# Reshaping a minibinder against a dienelactone hydrolase domain

The binder covered an exposed β-strand edge and the largely hydrophobic helix faces on either side of it, on a dienelactone hydrolase domain-containing protein from an unclassified Pseudogymnoascus.

Target: MPDQFRKEPFPMVKPPGWDEEAAMTRLINDHHPGTVDPMLETVLEWIQRPVDHAEGGLGGVQRVGAIGYCFGGRYVMRLLAEGKIEAGVVNHPSFYTLDEVSALGRPSGDKLEGGEADGEKVRVWKPLAIFAAETDDILPEEKRRATEDRLKEGGVTWMCTTYAGTLHGFSVRGDLNDPVVKFARDSALDGAVKWFNEYLPTS

Starting 80-residue minibinder: MKEKKYYIFISPYGIPLPMVLNEELGALVPVYNEKEIKKAKKAIKNVEKGVEEAKKLGYDEQEARTAFELFDKLRKSNKK

In silico complex, binder last:
């Protein structure tokens, strides 16, 4: 079986004296802002750019959803909070902060305190689905519960499913010969489709 | 008039693989950059080609196939 660890974001050929732990810590702490954020901005610009633009484009995009895994889940949360996508799905999301979760919440003084000029509260707010592993050192139970508390406090439209018998990465790197893992992976995929169909409906 | 949906798939390492509904092909295809968008307008209907393109972005095999399984499910659910 191919060793998928050879495809990690670290150098393929590691120089002498390479400190794997320090490099992983740096990846986690820096979350590749120079590499990932510009790529995400480029993708979003393409989606918004008119199809007849001189440099090409995807045309008048009406609805954008994002799904992310591990580190990718953190960026889905950021995109959703910034209003750049309309619905998000995150699988065993990694290294997000609880402040980033709170950023999904409804504005406290604008629309919830009886003040908006239109007078009605939006029923659906920043739809986020979370599919989590039962055993995940990067997203432990305490952080999952705190996340749900922040989502509830913020009035977010959310769901969280935790799959017993699974580890971090189950939905994209799990052993599909294990029937518990296969069920969880298939369930998370089907749940993502249902989430997007609900919150990115066809007009 | 039917609204267009786009889906961004973001790998475990933060690498985006955006999806577009290509109305000429009736298919969802990955899009990587402006030069690749122009090439993709010629139609990529083959999952194996899509997996190869995702691997060029740093996806491993299972991640790429998971992305295309998801894309296929979304495409089929949007054809109503």
């Amino acid at each position: 079986m191919p060793d998928q660890f050879r495809k990690e974001p670290f150098p393929m050929v590691k120089p002498p004296g390479w400190d794997e732990e320090a490099a992983m810590t740096r990846l986690i702490n820096d979350h590749h802002p120079g590499t990932v954020d510009p790529m995400l901005e480029t993708v979003l610009e393409w989606i918004q750019r008119p199809v007849d633009h001189a440099e090409g484009g995807l045309g008048g995009v009406q609805r954008v959803g994002a799904i992310g895994y591990c580190f990718g889940g953190r960026y889905v949360m950021r995109l959703l909070a910034e209003g750049k996508i309309e619905a998000g799905v995150v699988n065993h999301p990694s290294f997000y902060t609880l402040d980033e979760v709170s950023a999904l919440g409804r504005p406290s003084g604008d629309k919830l305190e009886g003040g908006e000029a239109d007078g009605e509260k939006v029923r659906v707010w920043k739809p986020l689905a979370i599919f989590a592993a039962e055993t995940d050192d990067i997203l432990p139970e305490e952080k999952r519960r705190a996340t749900e508390d922040r989502l509830k406090e913020g009035g977010v439209t959310w769901m969280c499913t935790t799959y017993a018998g699974t580890l971090h990465g189950f939905s994209v790197r799990g052993d599909l010969n294990d029937p518990v893992v296969k069920f969880a992976r298939d369930s998370a995929l089907d749940g993502a489709v249902k989430w997007f169909n609900e919150y990115l409906p066809t007009s | 008039m039917k609204e267009k949906k786009y889906y961004i798939f973001i790998s475990p390492y933060g690498i985006p693989l955006p999806m577009v509904l290509n109305e000429e092909l009736g298919a969802l295809v990955p899009v990587y950059n402006e030069k690749e968008i122009k090439k993709a307008k010629k139609a990529i209907k083959n999952v194996e080609k899509g997996v190869e393109e995702a691997k060029k972005l740093g996806y491993d095999e299972q991640e790429a196939r998971t992305a295309f399984e998801l894309f296929d499910k979304l495409r089929k659910s949007n054809k109503k």

The binder's first strand paired with target residues R63 to Y69. Its second strand and first helix lay against the target helix carrying V43, W46 and I47, while its third helix ran from target V172 across to L189, V193 and F196.

All structures and binding effects here were computed, and none has been tested experimentally. Each mutant was built on and compared with the working design, the best one up to that point.

## 1. K4V/D60E

Binder K4 made a backbone hydrogen bond with target R63, and D60, in a loop, had no consistent contact. Predicted binding was stronger, and this mutant became the working design. V4 kept the bond, E60 grazed target R173, and binder P12 and Y13 also reached that arginine. Valine's preference for strands may have helped, though neither swap was tested alone.

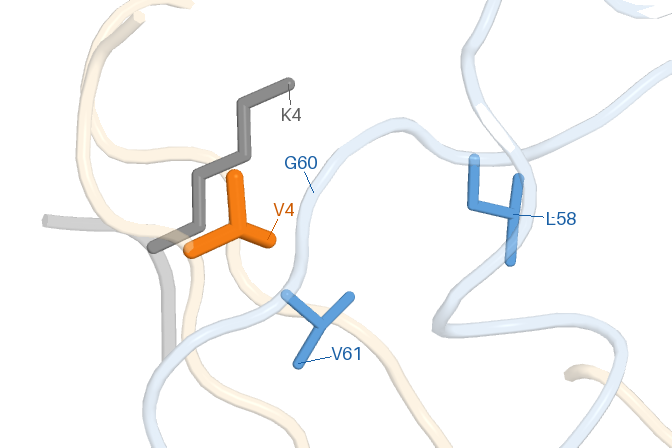
K4V near target L58, G60 and V61, with the old side chain gray, the new one orange and target residues blue. Each close-up shows one of several predicted models, with close polar atoms joined by dashes; the discussion ignores those that don't recur across predictions.

## 2. M1N/L70E

The binder's M1 brushed target G60, while L70 in the third helix rested on target I67 and L189. The mutant ranked far lower. N1 skimmed target S203, and E70 kept leucine's neighbors. Burying a carboxylate among those hydrocarbon side chains was the likely cost.

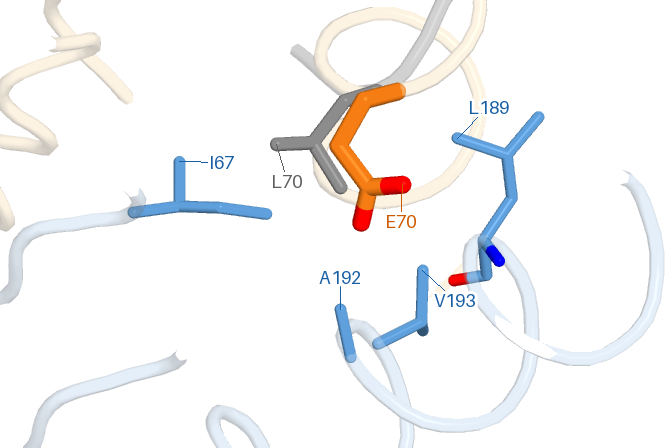
L70E among target I67, L189, A192 and V193.

## 3. F9Q/P18G

First-strand F9 lay against target I67 and Y69, and second-strand P18 against target V43. Predicted binding weakened. Q9 still touched I67 and hydrogen-bonded to Y69, but G18 made no lasting contact. The new bond probably could not repay the lost hydrophobic surface.

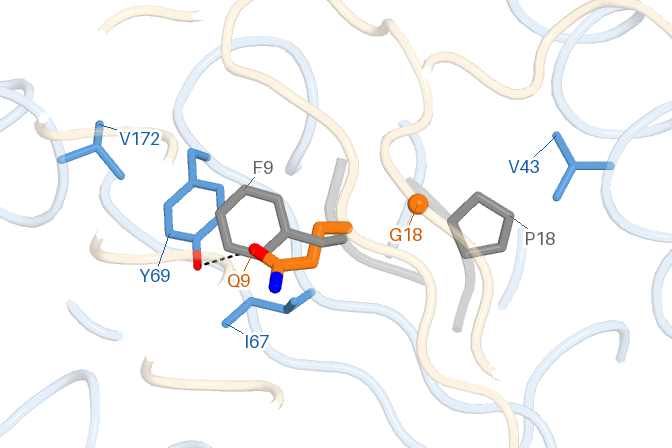
F9Q/P18G with target V43, I67, Y69 and V172.

## 4. I37W/E63R

First-helix I37 touched target W46 and L58; third-helix E63 touched target V172 and formed a salt bridge with R173. This pair ranked lower. W37 gained no partners, R63 paired with target E8 instead, and binder P12 and Y13 lost hold of R173. Either the extra bulk or a positive charge near that arginine could have been responsible.

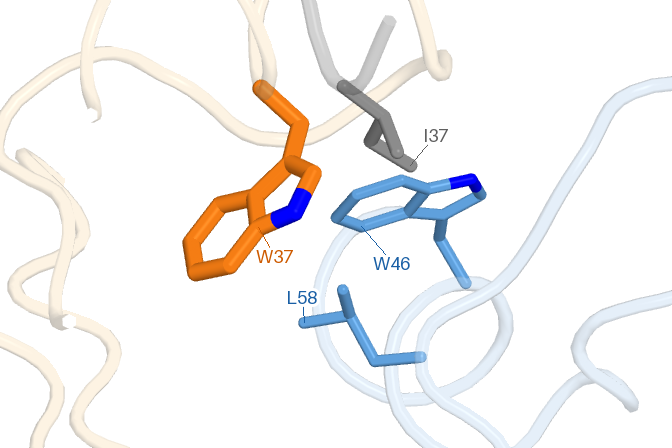
I37W beside target W46 and L58.

## 5. K73Y/S77L

In the third helix, K73 bridged to target D190 and leaned on V193, and S77 hydrogen-bonded to target N197. The swaps gave weaker predicted binding. Y73 and L77 still met V193 and N197, respectively, but both polar interactions were gone, suggesting that this rim favors polar partners.

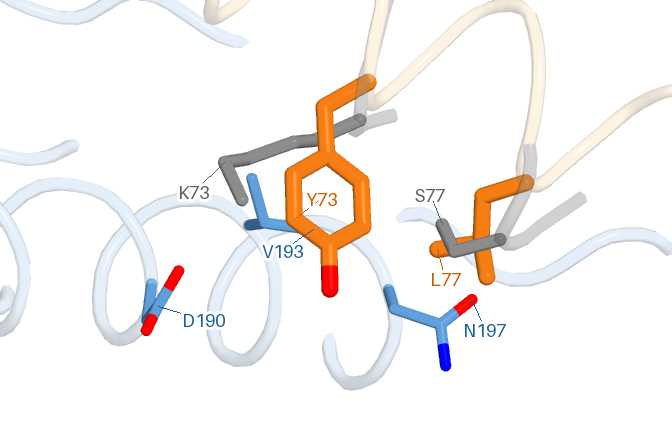
K73Y/S77L opposite target D190, V193 and N197.

## 6. K2L/Y13Q

Both positions lay in binder loops: K2 grazed target G60, and Y13 touched target L27, H31 and R173, hydrogen-bonding to the last. The rank was essentially unchanged, and the working design stayed. L2 had no stable partner, while Q13 touched H31 and bonded to it through the backbone. The tyrosine's wider contacts appeared replaceable.

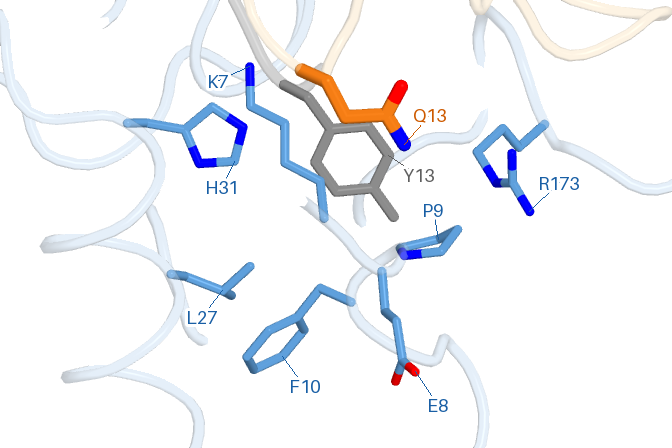
Y13Q amid target P9, F10, L27, H31 and R173.

## 7. Y6L/I8L

On the first strand, Y6 contacted target I47, L58, V61 and V64, and I8 contacted target V64 and A66. Predicted binding held about level, so neither swap was kept. L6 lost L58 and L8 lost V64, but both retained their backbone bonds. Leucine presumably supplied enough hydrophobic cover.

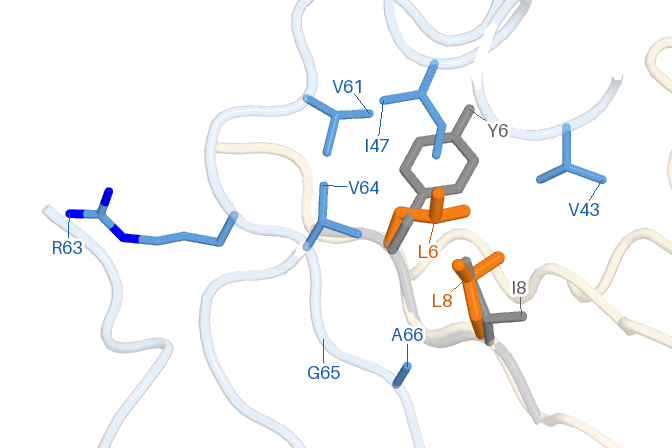
Y6L/I8L against target V43, I47, V61 and R63 to A66.

## 8. F9G/E63K

Binder F9 covered target I67 and Y69, and E63 engaged target V172 and R173. The mutant fell far lower in rank. It could not be placed reliably on the target, so its contacts are unknown. Glycine removes the ring and tends to destabilize strands, while lysine reverses a charge beside R173; both may have hurt.

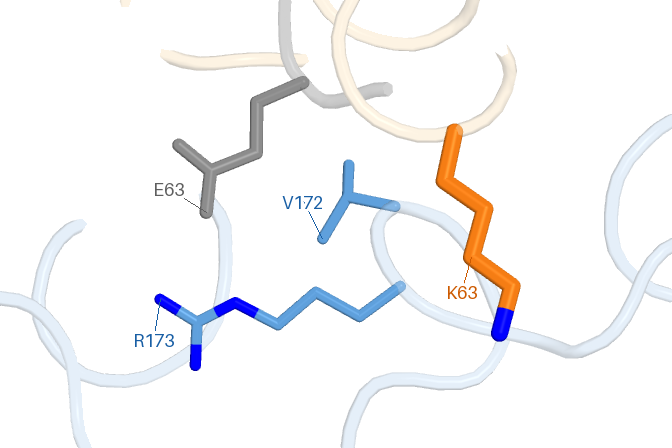
E63K near target V172 and R173, with the mutant overlaid on the working design's pose.

## 9. K5I/P16A

First-strand K5 touched target L200 and P201 and hydrogen-bonded to L200 and T202; second-strand P16 sat on target M39 and L40. The result was a near tie, and the swaps were not carried forward. I5 met L200 and T202 without hydrogen bonds, and A16 only brushed L40. The lost contacts seemed to contribute little.

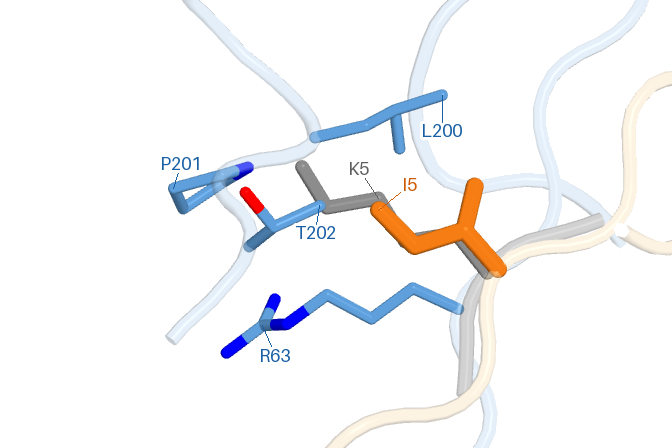
K5I beside target R63, L200, P201 and T202.

## 10. I8W/I10V

Along the binder's paired strand, I8 faced target V64 and A66, and I10 faced target G72. Binding was predicted to be weaker. Yet W8 added target V43, L44, I47 and L79, V10 added target V76, and their backbone bonds survived. The contacts do not explain the drop, although tryptophan may have crowded the site.

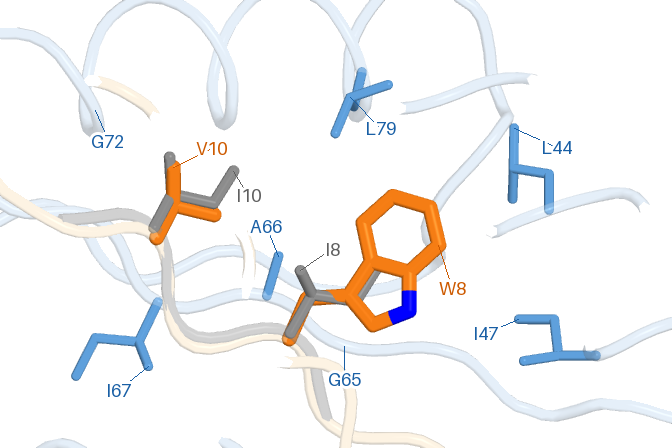
I8W/I10V with target L44, I47, A66, G72 and L79.

## 11. E60Y/Q62Y

Loop residue E60 skimmed target R173, while third-helix Q62 touched target V172, R173 and L176 and bonded to the G174 backbone. The mutant ranked about the same and was set aside. Y60 reached target P9 and Y62 reached target M12, perhaps offsetting the loss of the G174 bond and of binder E63's salt bridge.

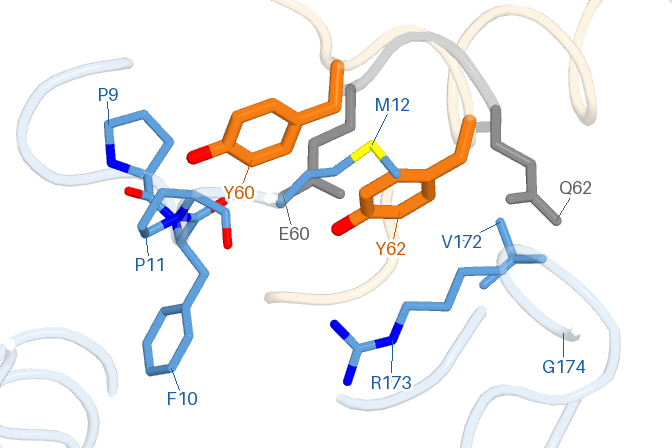
E60Y/Q62Y near target P9, M12, V172, R173 and G174.

## 12. I10S/Q62Y

The same swap at Q62, beside the target's V172 loop, now accompanied one at binder I10, which rested on target G72. Predicted binding came out weaker. S10 hydrogen-bonded to the G72 backbone, and Y62 again found target M12. Since Q62Y had been tolerated alongside E60Y, losing hydrophobic bulk at position 10 was the likelier cause.

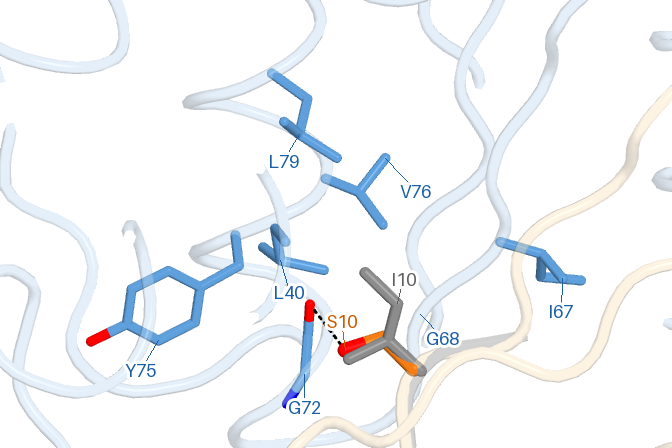
I10S surrounded by target L40, I67, G72, Y75 and V76.

## 13. Y7H/L74H

First-strand Y7 lay on target F196 and L200, and third-helix L74 on target V193 and F196. Predicted binding was much weaker. Both histidines still met F196, and H74 bonded to target N197, but their contacts with L200 and V193 disappeared, as did binder V4's backbone bond to target R63. Polar rings probably suited this greasy patch poorly.

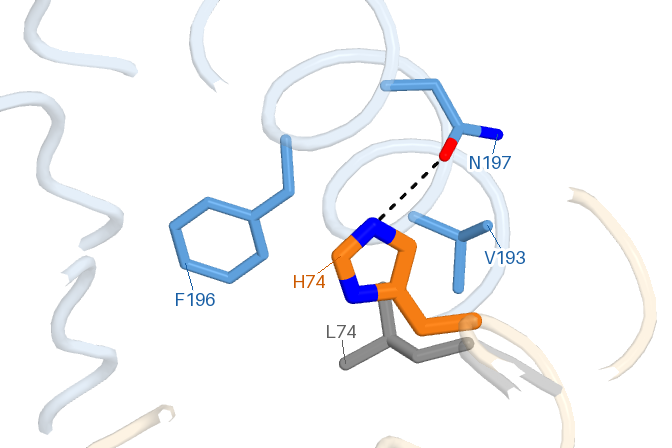
L74H against target V193, F196 and N197.

## 14. I8V/F9M

These neighbors pointed to opposite sides of the binder's strand, I8 toward target V64 and A66, F9 toward target I67 and Y69. Together the swaps ranked far lower. V8 kept only its backbone bonds, while M9 retained both partners. A shorter side chain on one face and a flexible one on the other may have loosened the fit, though the contacts hardly explain so large a fall.

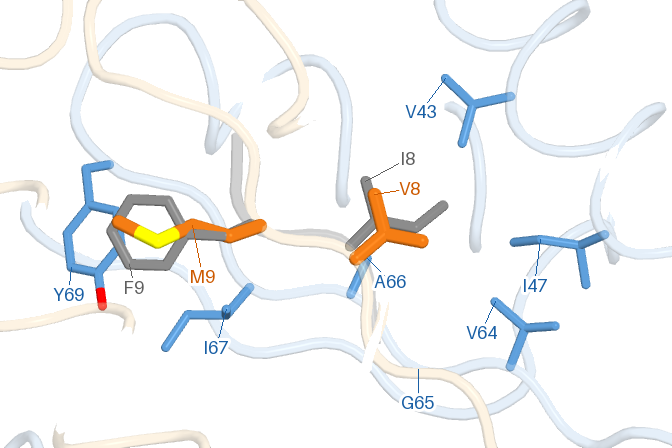
I8V/F9M along target V64, A66, I67 and Y69.

## 15. F9H/E69H

Binder F9 sat over target I67 and Y69; third-helix E69 bridged to target R185, touched L189 and lay near the like-charged D186. The mutant ranked lower. H9 kept the same neighbors, and H69 kept only L189. The more polar ring, the missing salt bridge or both could account for it.

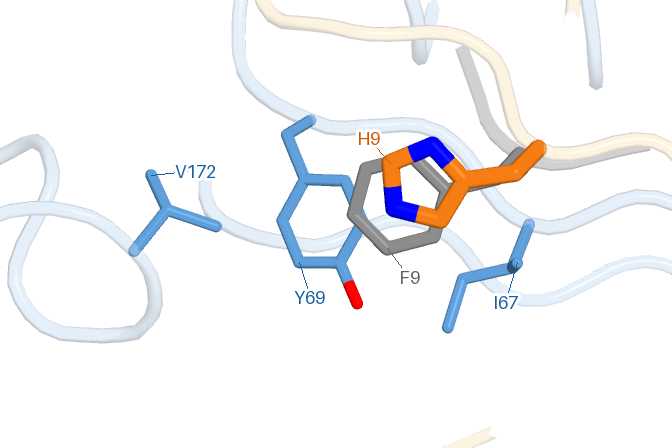
F9H with target I67, Y69 and V172.

## 16. I8S/Y13E

Binder I8 met target V64 and A66, and Y13 met target L27, H31 and R173. Weaker binding was predicted. S8 held its backbone bonds but lost its packing, and E13 traded the tyrosine's contacts for a salt bridge to R173. Position 13 had accepted glutamine, so the serine seems the likelier culprit, though the new charge may also have mattered.

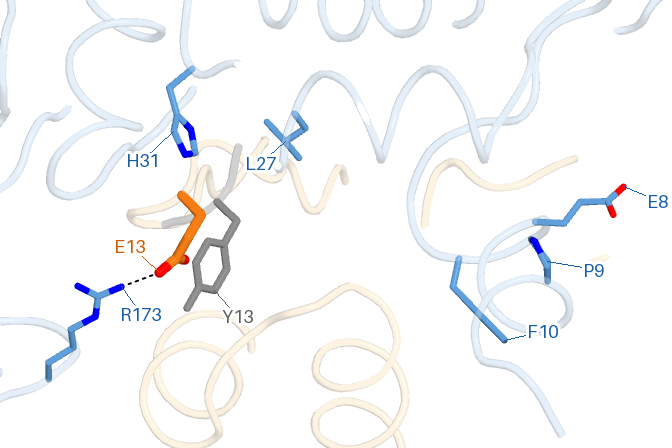
Y13E near target E8, P9, L27, H31 and R173.

## 17. Y6A/A40G

First-strand Y6 touched target I47, L58, V61 and V64, whereas A40, in a binder loop, had no persistent contact. Predicted binding was stronger, and the mutant became the working design. A6 kept I47, V61 and its backbone bonds, and G40 still had no partner. Binder P18 now reached I47, and binder N22 bonded to the L58 backbone. Removing the ring may have let the second strand settle closer, although an effect of the glycine cannot be excluded.

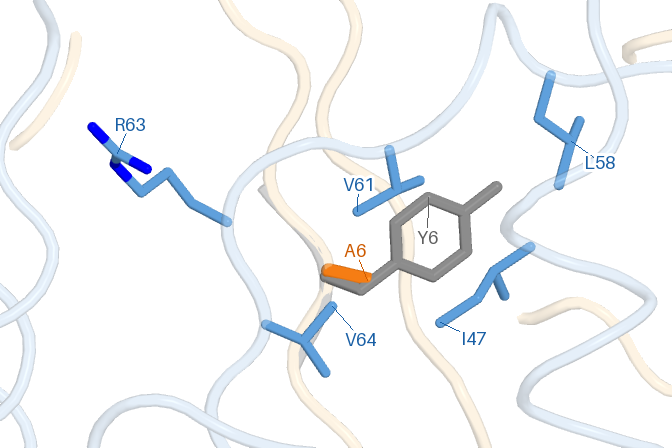
Y6A among target I47, L58, V61, R63 and V64.

## The final design

The best design overall carried K4V/Y6A/A40G/D60E. It ranked higher than the start, and its interface was predicted with confidence.

Final sequence: MKEVKAYIFISPYGIPLPMVLNEELGALVPVYNEKEIKKGKKAIKNVEKGVEEAKKLGYEEQEARTAFELFDKLRKSNKK

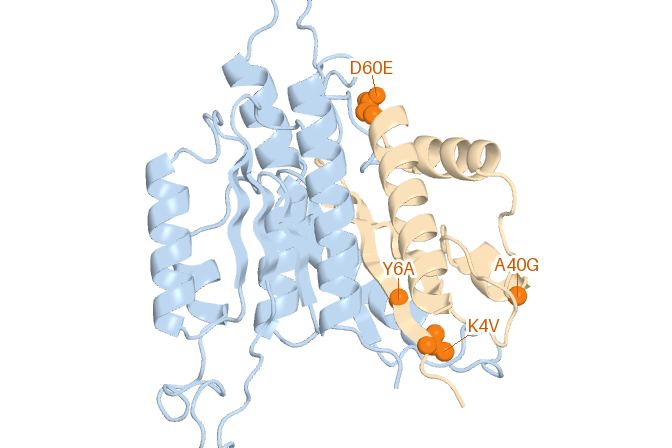
The final complex, with the target pale blue, the binder pale orange and side chains that differ from the start as orange spheres.

## What this target wants from a binder

The predictions favor a binder strand that pairs with target R63 to Y69 and carries hydrophobic side chains on both faces: tyrosine at 7, isoleucine or leucine at 8, phenylalanine at 9 and isoleucine at 10. Every mutant that replaced F9 ranked lower. Position 6 can be as small as alanine, and valine suits position 4.

On the binder's third helix, the models favor leucines at 70 and 74 against target I67, L189, V193 and F196. Around them, E69, K73 and S77 supply polar partners for target R185, D190 and N197. Binder positions 2, 5, 13, 16, 60 and 62 each tolerated a swap.

Because swaps came in pairs, these assignments remain inferences. With that caution, the predictions argue against charged or polar side chains in the hydrophobic center, a much larger or a smaller residue at binder position 8, and a positive charge at 63 beside target R173.